The starting design is a 126-residue nanobody modelled against a Dabb family protein from Pseudonocardia sp. Every structure and binding effect described here is a computed estimate that experiments would have to confirm.

Target sequence: MIQHMVMMKFAASADAAQRAECVRRMAALPEQIDFLKDYDVGVDELNIATSWDVGMLIRFESMEQLTEFRDHPAHRSAQQYSMPYIASMASVDFELASAPAH

Starting nanobody: QVQLVESGGGLVQAGDSLRLSCAASGRHFRNYAMGWFRQALGKEREFVAVILGVTGTTYYTDSVKGRFTISRDNAKNTVYLQMNSLKPEDTAVYYCARINAPDISELSRPENVSYWGQGTQVTVSS

Modelled complex:
């Protein structure tokens, strides 16, 4: 099980409608990419100096599935749309303990 | 399989209020744009309102602005349409919709609806 975490900050030039459309496209990916099951997108609600604007938490069964996600046409399309409106992006990817809890 | 089930339709008088509900099944409800369309007898389905997932941004057709309010409860996988100051021209079958449009300007197009509900009748007498 791979945990994929992303944080993004919008460019100052991105208005509210542009930001909403970026988030809408990111949020809709599970309809187009059927292996996305643990897929969370959220906008920041705390609004403090250390806050970023958007967060994503995605779990993949394997590194192969993560690669399939990154290369997926739907993901690339959403990324291409968002690119002029994103000032900063950070990510981290790490393995989770995969044993089922009993 | 996504299923959308509307409720709350009925017969009311002009000026009355109604609240429609739509219970959705399936994963990621919180992520998806949800909307209401309506179809009057002999007419095409027309856009009424949409609420985006995550951001909660709303859009309305001009004829309902200020009278109708779309909202959602993500904990209950439910979307609502509060309809105030109802008019005879609001008489229609109201359909819940899950929308996946390629662009925000196309959210109002019926061809971008991924899943439809079965509809609930709203009748407003004068």
């Amino acid at each position: 099980m791979i945990q994929h975490m992303v944080m993004m900050k919008f460019a100052a030039s991105a208005d509210a409608a542009q930001r909403a459309e970026c988030v809408r496209r990111m949020a809709a990916l599970p309809e187009q990419i059927d292996f996305l099951k643990d897929y969370d997108v959220g906008v920041d609600e705390l609004n403090i100096a250390t806050s970023w604007d958007v967060g994503m938490l995605i779990r993949f069964e394997s590194m192969e599935q993560l690669t399939e996600f990154r290369d997926h046409p739907a993901h690339r399309s959403a990324q291409q749309y968002s690119m002029p409106y994103i000032a900063s992006m950070a990510s981290v990817d790490f393995e989770l303990a995969s044993a089922p809890a009993h | 399989q996504v299923q959308l089930v509307e409720s709350g339709g009925g017969l009311v008088q002009a000026g009355d209020s109604l609240r429609l509900s739509c219970a959705a099944s399936g994963r990621h409800f919180r992520n998806y744009a949800m909307g209401w369309f309506r179809q009057a007898l002999g007419k095409e389905r027309e856009f009424v309102a949409v609420i985006l997932g995550v951001t909660g941004t709303t859009y309305y057709t001009d004829s309902v602005k200020g009278r109708f309010t779309i909202s959602r409860d993500n904990a209950k996988n439910t979307v609502y349409l509060q309809m105030n100051s109802l008019k005879p021209e609001d008489t229609a079958v109201y359909y819940c919709a899950r929308i996946n449009a390629p662009d925000i300007s196309e959210l109002s197009r019926p061809e971008n609806v991924s899943y439809w509900g079965q509809g609930t009748q709203v009748t407003v007498s004068s």

Residues are numbered sequentially along each chain, without an antibody numbering scheme. The nanobody's three binding loops sit across a helical stretch of the target and a neighboring strand. In CDR1, Arg27 and His28 meet target Lys37, Arg30 hydrogen bonds to the backbone of target Val41, and Asn31 rests on target Ala27. In CDR2, Leu52 lies against target Arg24, while Val54 and Thr55 cover target Val23. CDR3 faces the target's charged Glu21, Arg24, Arg25 and Glu31. Each round makes substitutions in the nanobody and compares the result with the parent sequence, the best design so far.

Round 1 tests Pro102Asp/Ile104Trp, which is predicted to bind worse. In the parent sequence, Pro102 makes a backbone hydrogen bond with target Arg25, and Ile104 packs and hydrogen bonds at target Glu21. The variant has no reliable pose. Losing proline's rigidity or adding tryptophan's bulk could each disturb the loop.

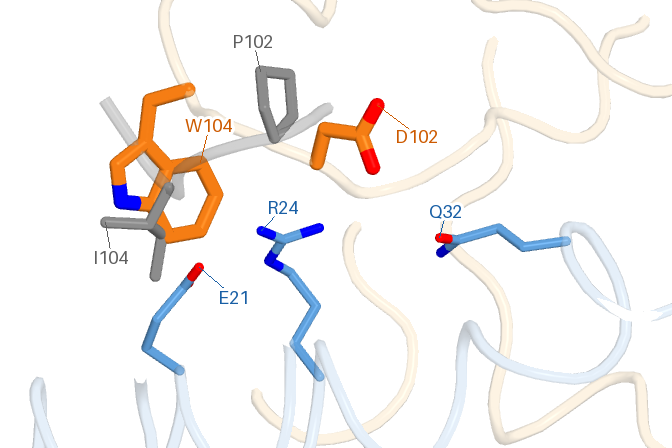
Pro102Asp/Ile104Trp near target Glu21, Arg24 and Gln32, with old side chains in gray, new ones in orange and target residues in blue. Throughout, dashed lines are the polar contacts of just the one model drawn; the discussion ignores those that don't recur across predictions.

In round 2, Ser105Thr/Ser114Ala is computed to be unfavorable. Ser105 has no steady target contact, but Ser114 hydrogen bonds to target Glu31, which alanine's side chain cannot do. That loss may matter, although the variant's placement is too uncertain to tell.

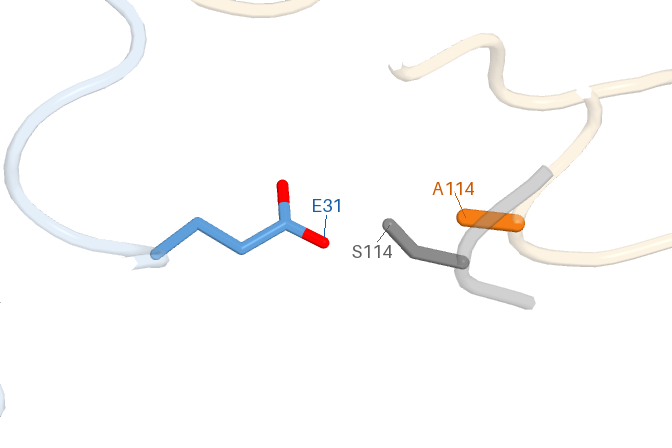
Ser114Ala beside target Glu31.

Round 3 introduces Ala33Asp alone, and the variant is predicted to bind worse. Ala33, in CDR1, makes no consistent contact with the target, and the aspartate version cannot be positioned with confidence. The contacts offer no explanation.

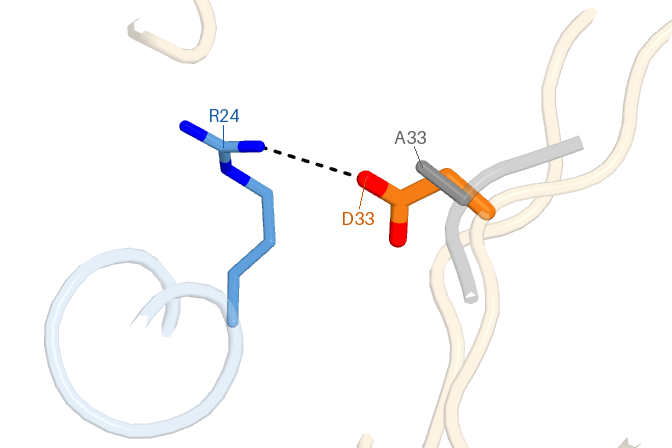
Ala33Asp beside target Arg24.

Asn100Ser/Ser114Asn, in round 4, is computed to be unfavorable. Both original residues meet target Glu31, Asn100 by packing and Ser114 by a hydrogen bond. The replacements remain polar but differ in reach, which may spoil the fit; no dependable pose emerges.

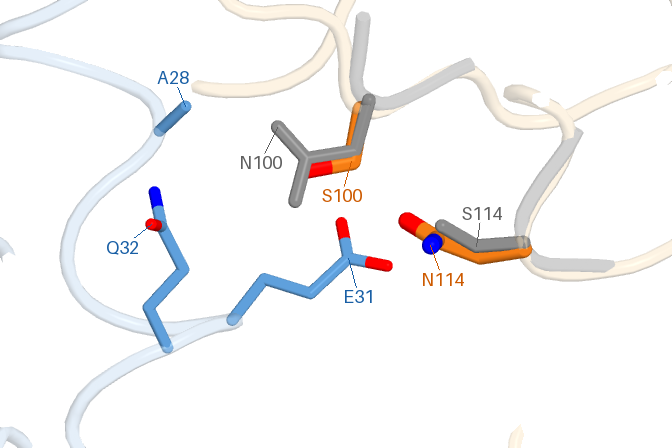
Asn100Ser/Ser114Asn overlaid on the parent sequence's pose, near target Ala28, Glu31 and Gln32.

For Thr55Gln/Ser114Arg in round 5, predicted binding is about the same. Gln55 packs against target Val43, where threonine touched target Ala20 and Val23. Arg114 replaces serine's hydrogen bond with packing and a salt bridge to target Glu31. The pair trades contacts without a net gain, so the starting design remains the parent sequence.

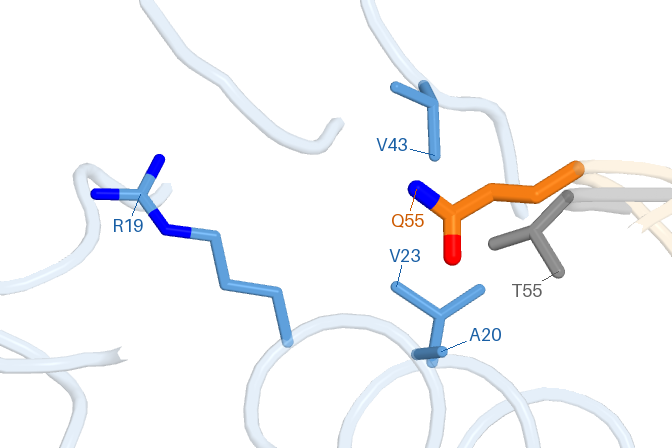
Thr55Gln among target Arg19, Ala20, Val23 and Val43.

Round 6 makes the single substitution Asn31Asp, which is computed to be unfavorable. Asn31 packs on target Ala27 and hydrogen bonds to its backbone. Aspartate has nearly the same shape, but it is charged and cannot donate a side-chain hydrogen bond. The loss of a well-defined pose suggests that shape alone is insufficient here.

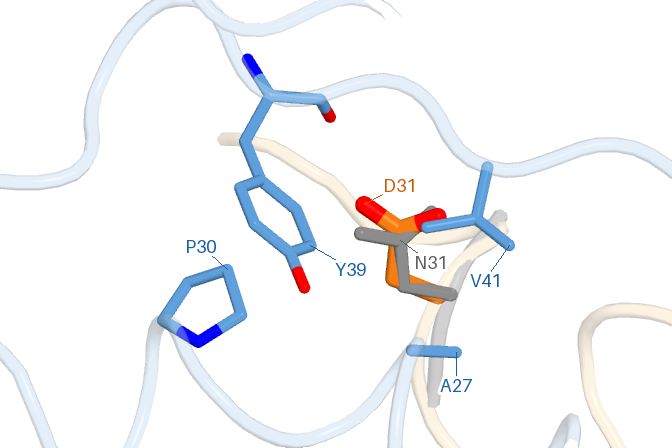
Asn31Asp overlaid on the parent sequence's pose, near target Ala27, Pro30, Tyr39 and Val41.

The round 7 variant, Arg27Gly/Thr55Ile, is predicted to bind worse. Glycine removes a side chain that packs on target Lys37 and forms a salt bridge with target Asp38, and it may loosen CDR1. Isoleucine adds bulk beside target Ala20 and Val23. Either could account for the poorly determined complex.

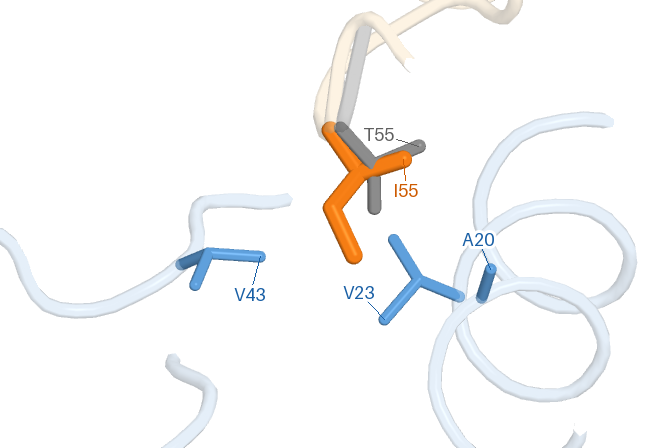
Thr55Ile near target Ala20, Val23 and Val43.

Round 8 combines His28Phe/Asp103Ser, with a result computed to be unfavorable. His28 lies against target Pro30, Lys37 and Tyr39 and hydrogen bonds to the Lys37 backbone. Asp103 forms a salt bridge with target Arg25 but sits near the like charge of target Glu21. Both side chains become less polar, and without a trustworthy pose their effects cannot be separated.

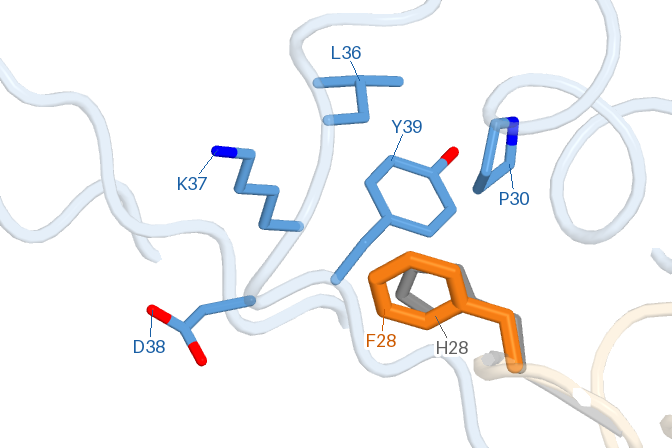
His28Phe overlaid on the parent sequence's pose, near target Pro30 and Leu36 through Tyr39.

With Thr55Ile/Ile104Phe, round 9 gives a design predicted to bind worse. The original residues pack along the helix, Thr55 on target Ala20 and Val23 and Ile104 on target Glu21. Larger hydrophobic groups might fit this surface poorly, though the model settles on no clear arrangement.

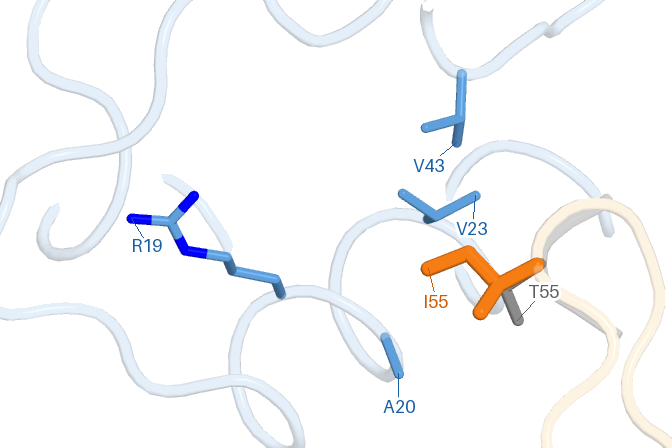
Thr55Ile near target Arg19, Ala20, Val23 and Val43.

Val54Ser, in round 10, is computed to be unfavorable. Val54 covers a nonpolar patch formed by target Val23, Val41 and Gly42. Serine is smaller and polar, so it probably covers this patch less well, and the nanobody's position becomes uncertain.

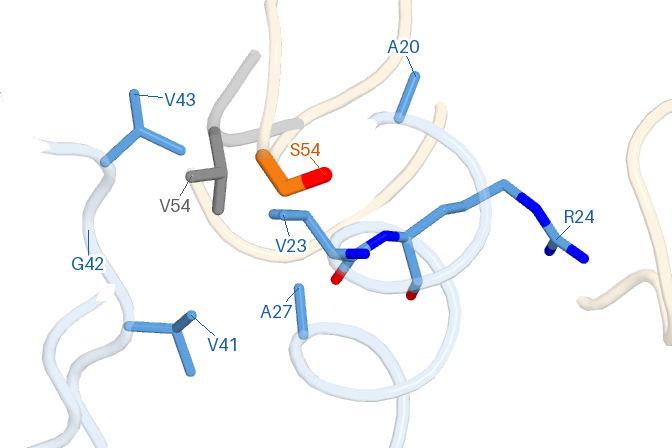
Val54Ser overlaid on the parent sequence's pose, with target Val23, Val41, Gly42 and their neighbors.

In round 11, Tyr115Lys is predicted to bind worse. Tyr115 only grazes target Glu31. Lysine might seem a natural partner for that acid, yet no convincing complex forms. So marginal a contact does not explain the result; the ring may instead help support the nanobody's own loop.

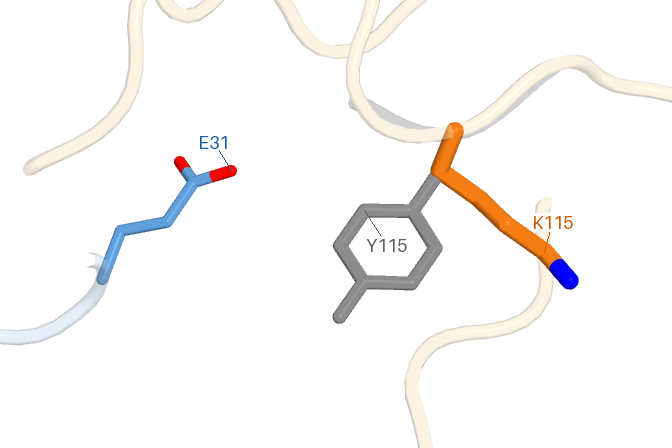
Tyr115Lys overlaid on the parent sequence's pose, beside target Glu31.

Round 12 tests Arg98Lys/Asp103Ser, which is predicted to bind better. Lys98 preserves the salt bridge to target Glu31. Ser103 gives up the salt bridge to target Arg25 and only brushes target Glu21 and Arg24, but it no longer places a negative charge near that glutamate.

The neighboring contacts shift as well. Pro102 gains a backbone hydrogen bond with target Arg24, and Ile104 gains packing on target Ala20. Tyr32 loses its contact with target Ala28 and its hydrogen bond to the target Glu31 backbone, while Asn100 leaves that same glutamate. Relief of repulsion may contribute, but Asp103Ser was also in the unfavorable pair of round 8, so neither substitution can take sole credit. Both enter the parent sequence.

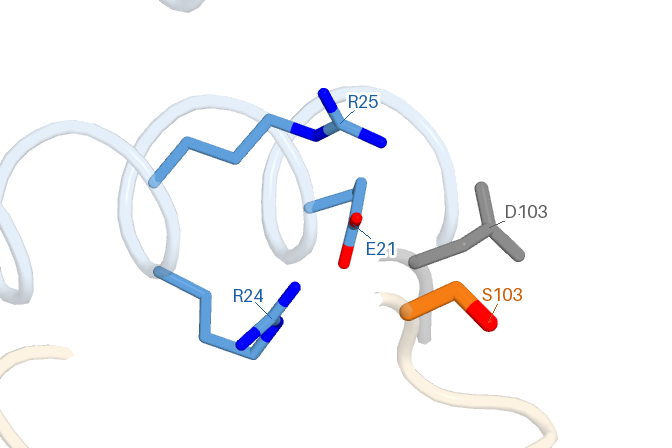
Asp103Ser near target Glu21, Arg24 and Arg25.

Asn31Ile, in round 13, is computed to be strongly unfavorable. Isoleucine offers nonpolar surface to target Ala27 but has no amide to hydrogen bond with its backbone, and the pose is no longer reliable. Together with Asn31Asp, this suggests that the site needs a neutral hydrogen-bond donor.

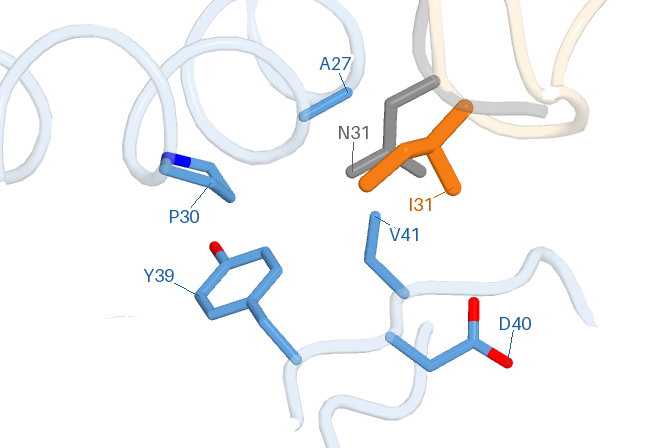
Asn31Ile near target Ala27, Pro30, Tyr39, Asp40 and Val41.

Round 14 pairs His28Phe/Ile104Glu, and the design is predicted to bind much worse. His28 now contacts target Pro30 and Lys37, while Ile104 packs on target Ala20 and Glu21. Glutamate at 104 would bring two acids together, a plausible penalty, but the unresolved pose leaves each substitution's share unknown.

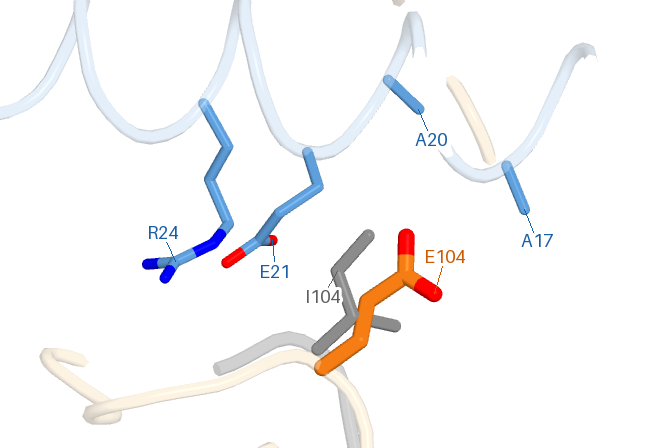
Ile104Glu overlaid on the parent sequence's pose, near target Ala17, Ala20, Glu21 and Arg24.

Round 15 applies Ala33Asp to the current parent sequence, where it is computed to be strongly favorable. Alanine made no steady contact, whereas Asp33 packs against target Arg24 and forms a salt bridge with it. The substitution is carried forward.

The same change was unfavorable in round 3, and the two backgrounds differ only by Arg98Lys/Asp103Ser. That pair may position target Arg24 better relative to the loops, or removing one acid may make another easier to accommodate. A substitution's predicted value can thus reverse with the sequence around it.

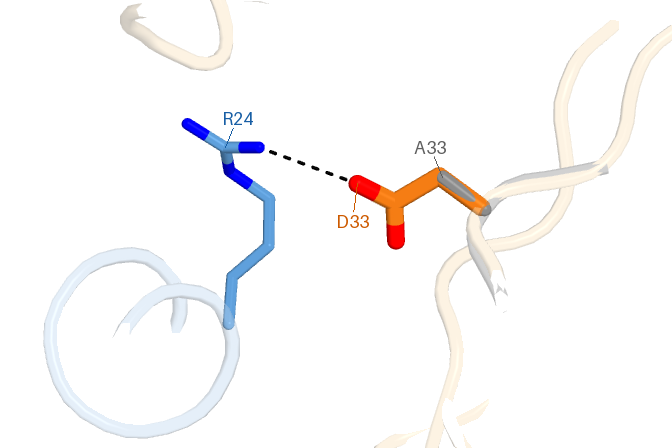
Ala33Asp beside target Arg24.

In round 16, Asn31Leu/Val54Ala is predicted to bind much worse. Leucine lacks the amide that suits the backbone of target Ala27, and alanine offers less surface to target Val23, Val41 and Gly42. No secure pose is found, in keeping with the earlier single substitutions at both positions.

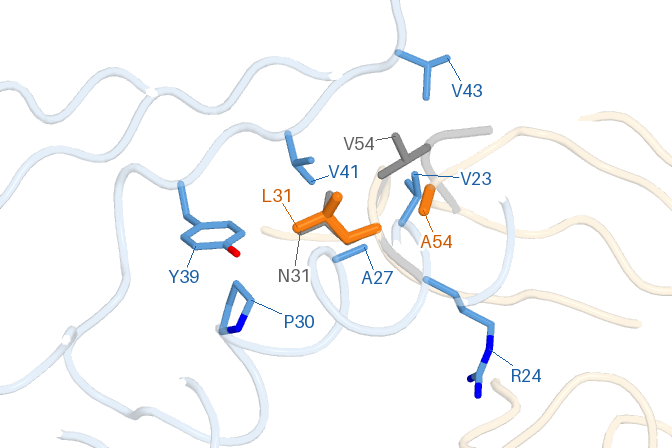
Asn31Leu/Val54Ala overlaid on the parent sequence's pose, with target Val23, Ala27, Val41 and their neighbors.

Val54Tyr/Ile104Asp, in round 17, is computed to be strongly unfavorable. Tyrosine may be too large for valine's place over target Val23, Val41 and Gly42. Aspartate replaces isoleucine's packing surface with a negative charge near target Glu21. Either could explain why the complex is ill defined.

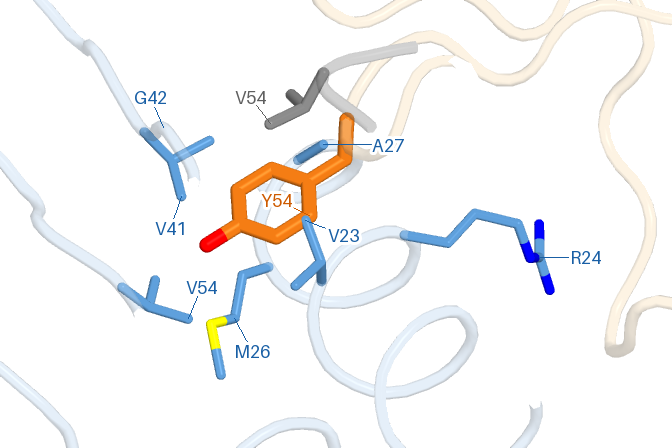
Val54Tyr overlaid on the parent sequence's pose, with target Val23, Met26, Val41, Gly42 and their neighbors.

Round 18 introduces Arg27His/His28Phe, which is predicted to bind better. His27 keeps the hydrogen bond to the target Lys37 backbone, while losing arginine's packing there and its salt bridge to target Asp38. Phe28 loses histidine's hydrogen bond but packs on target Tyr39 as well as Pro30 and Lys37, a surface well suited to a nonpolar ring. His28Phe appeared in two unfavorable pairs that retained Arg27, so its benefit may depend on His27 or the wider background. Both substitutions are kept.

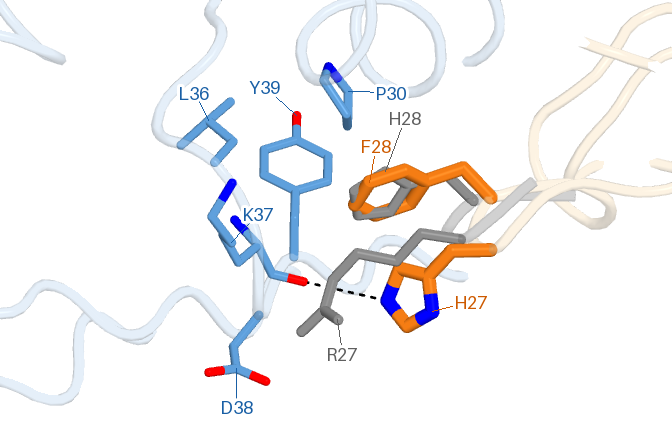
Arg27His/His28Phe near target Pro30 and Leu36 through Tyr39.

The best design overall carries Arg27His/His28Phe/Ala33Asp/Arg98Lys/Asp103Ser. It is predicted to bind much better than the start, and its interface is modelled with confidence.

Final nanobody: QVQLVESGGGLVQAGDSLRLSCAASGHFFRNYDMGWFRQALGKEREFVAVILGVTGTTYYTDSVKGRFTISRDNAKNTVYLQMNSLKPEDTAVYYCAKINAPSISELSRPENVSYWGQGTQVTVSS

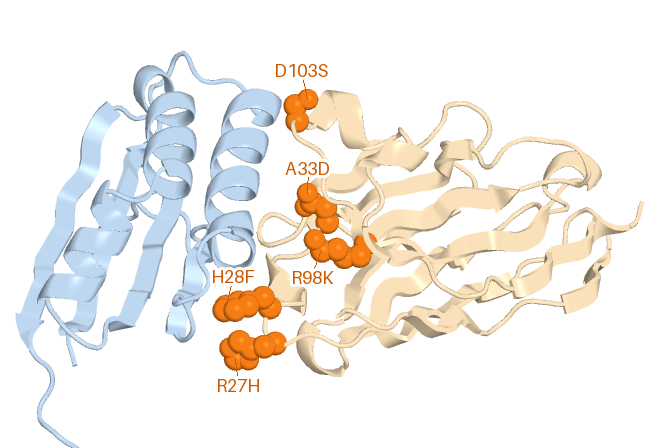
The final complex, with the target in pale blue, the nanobody in pale orange and the side chains that differ from the start as orange spheres.

Against this target, the predictions favor opposite charges at two sites: the nanobody's Asp33 facing target Arg24, and its Lys98 facing target Glu31. The aspartate helps only once Lys98 and the small, neutral Ser103 are present. The clearest side-chain preferences are an amide at nanobody position 31, for the backbone of target Ala27, and a compact hydrophobic valine at 54, for target Val23, Val41 and Gly42. An aromatic Phe28, accompanied by His27, suits target Pro30, Lys37 and Tyr39. The nanobody's Arg30, Leu52, Ala101, Pro102 and Ile104 supply further packing and backbone hydrogen bonds.

The predictions argue against acidic or hydrophobic replacements for the nanobody's Asn31, serine in place of Val54, and lysine in place of Tyr115. They also disfavor acids or large rings at position 104, beside target Glu21, and much smaller or larger residues at 54, although that evidence comes mainly from paired substitutions.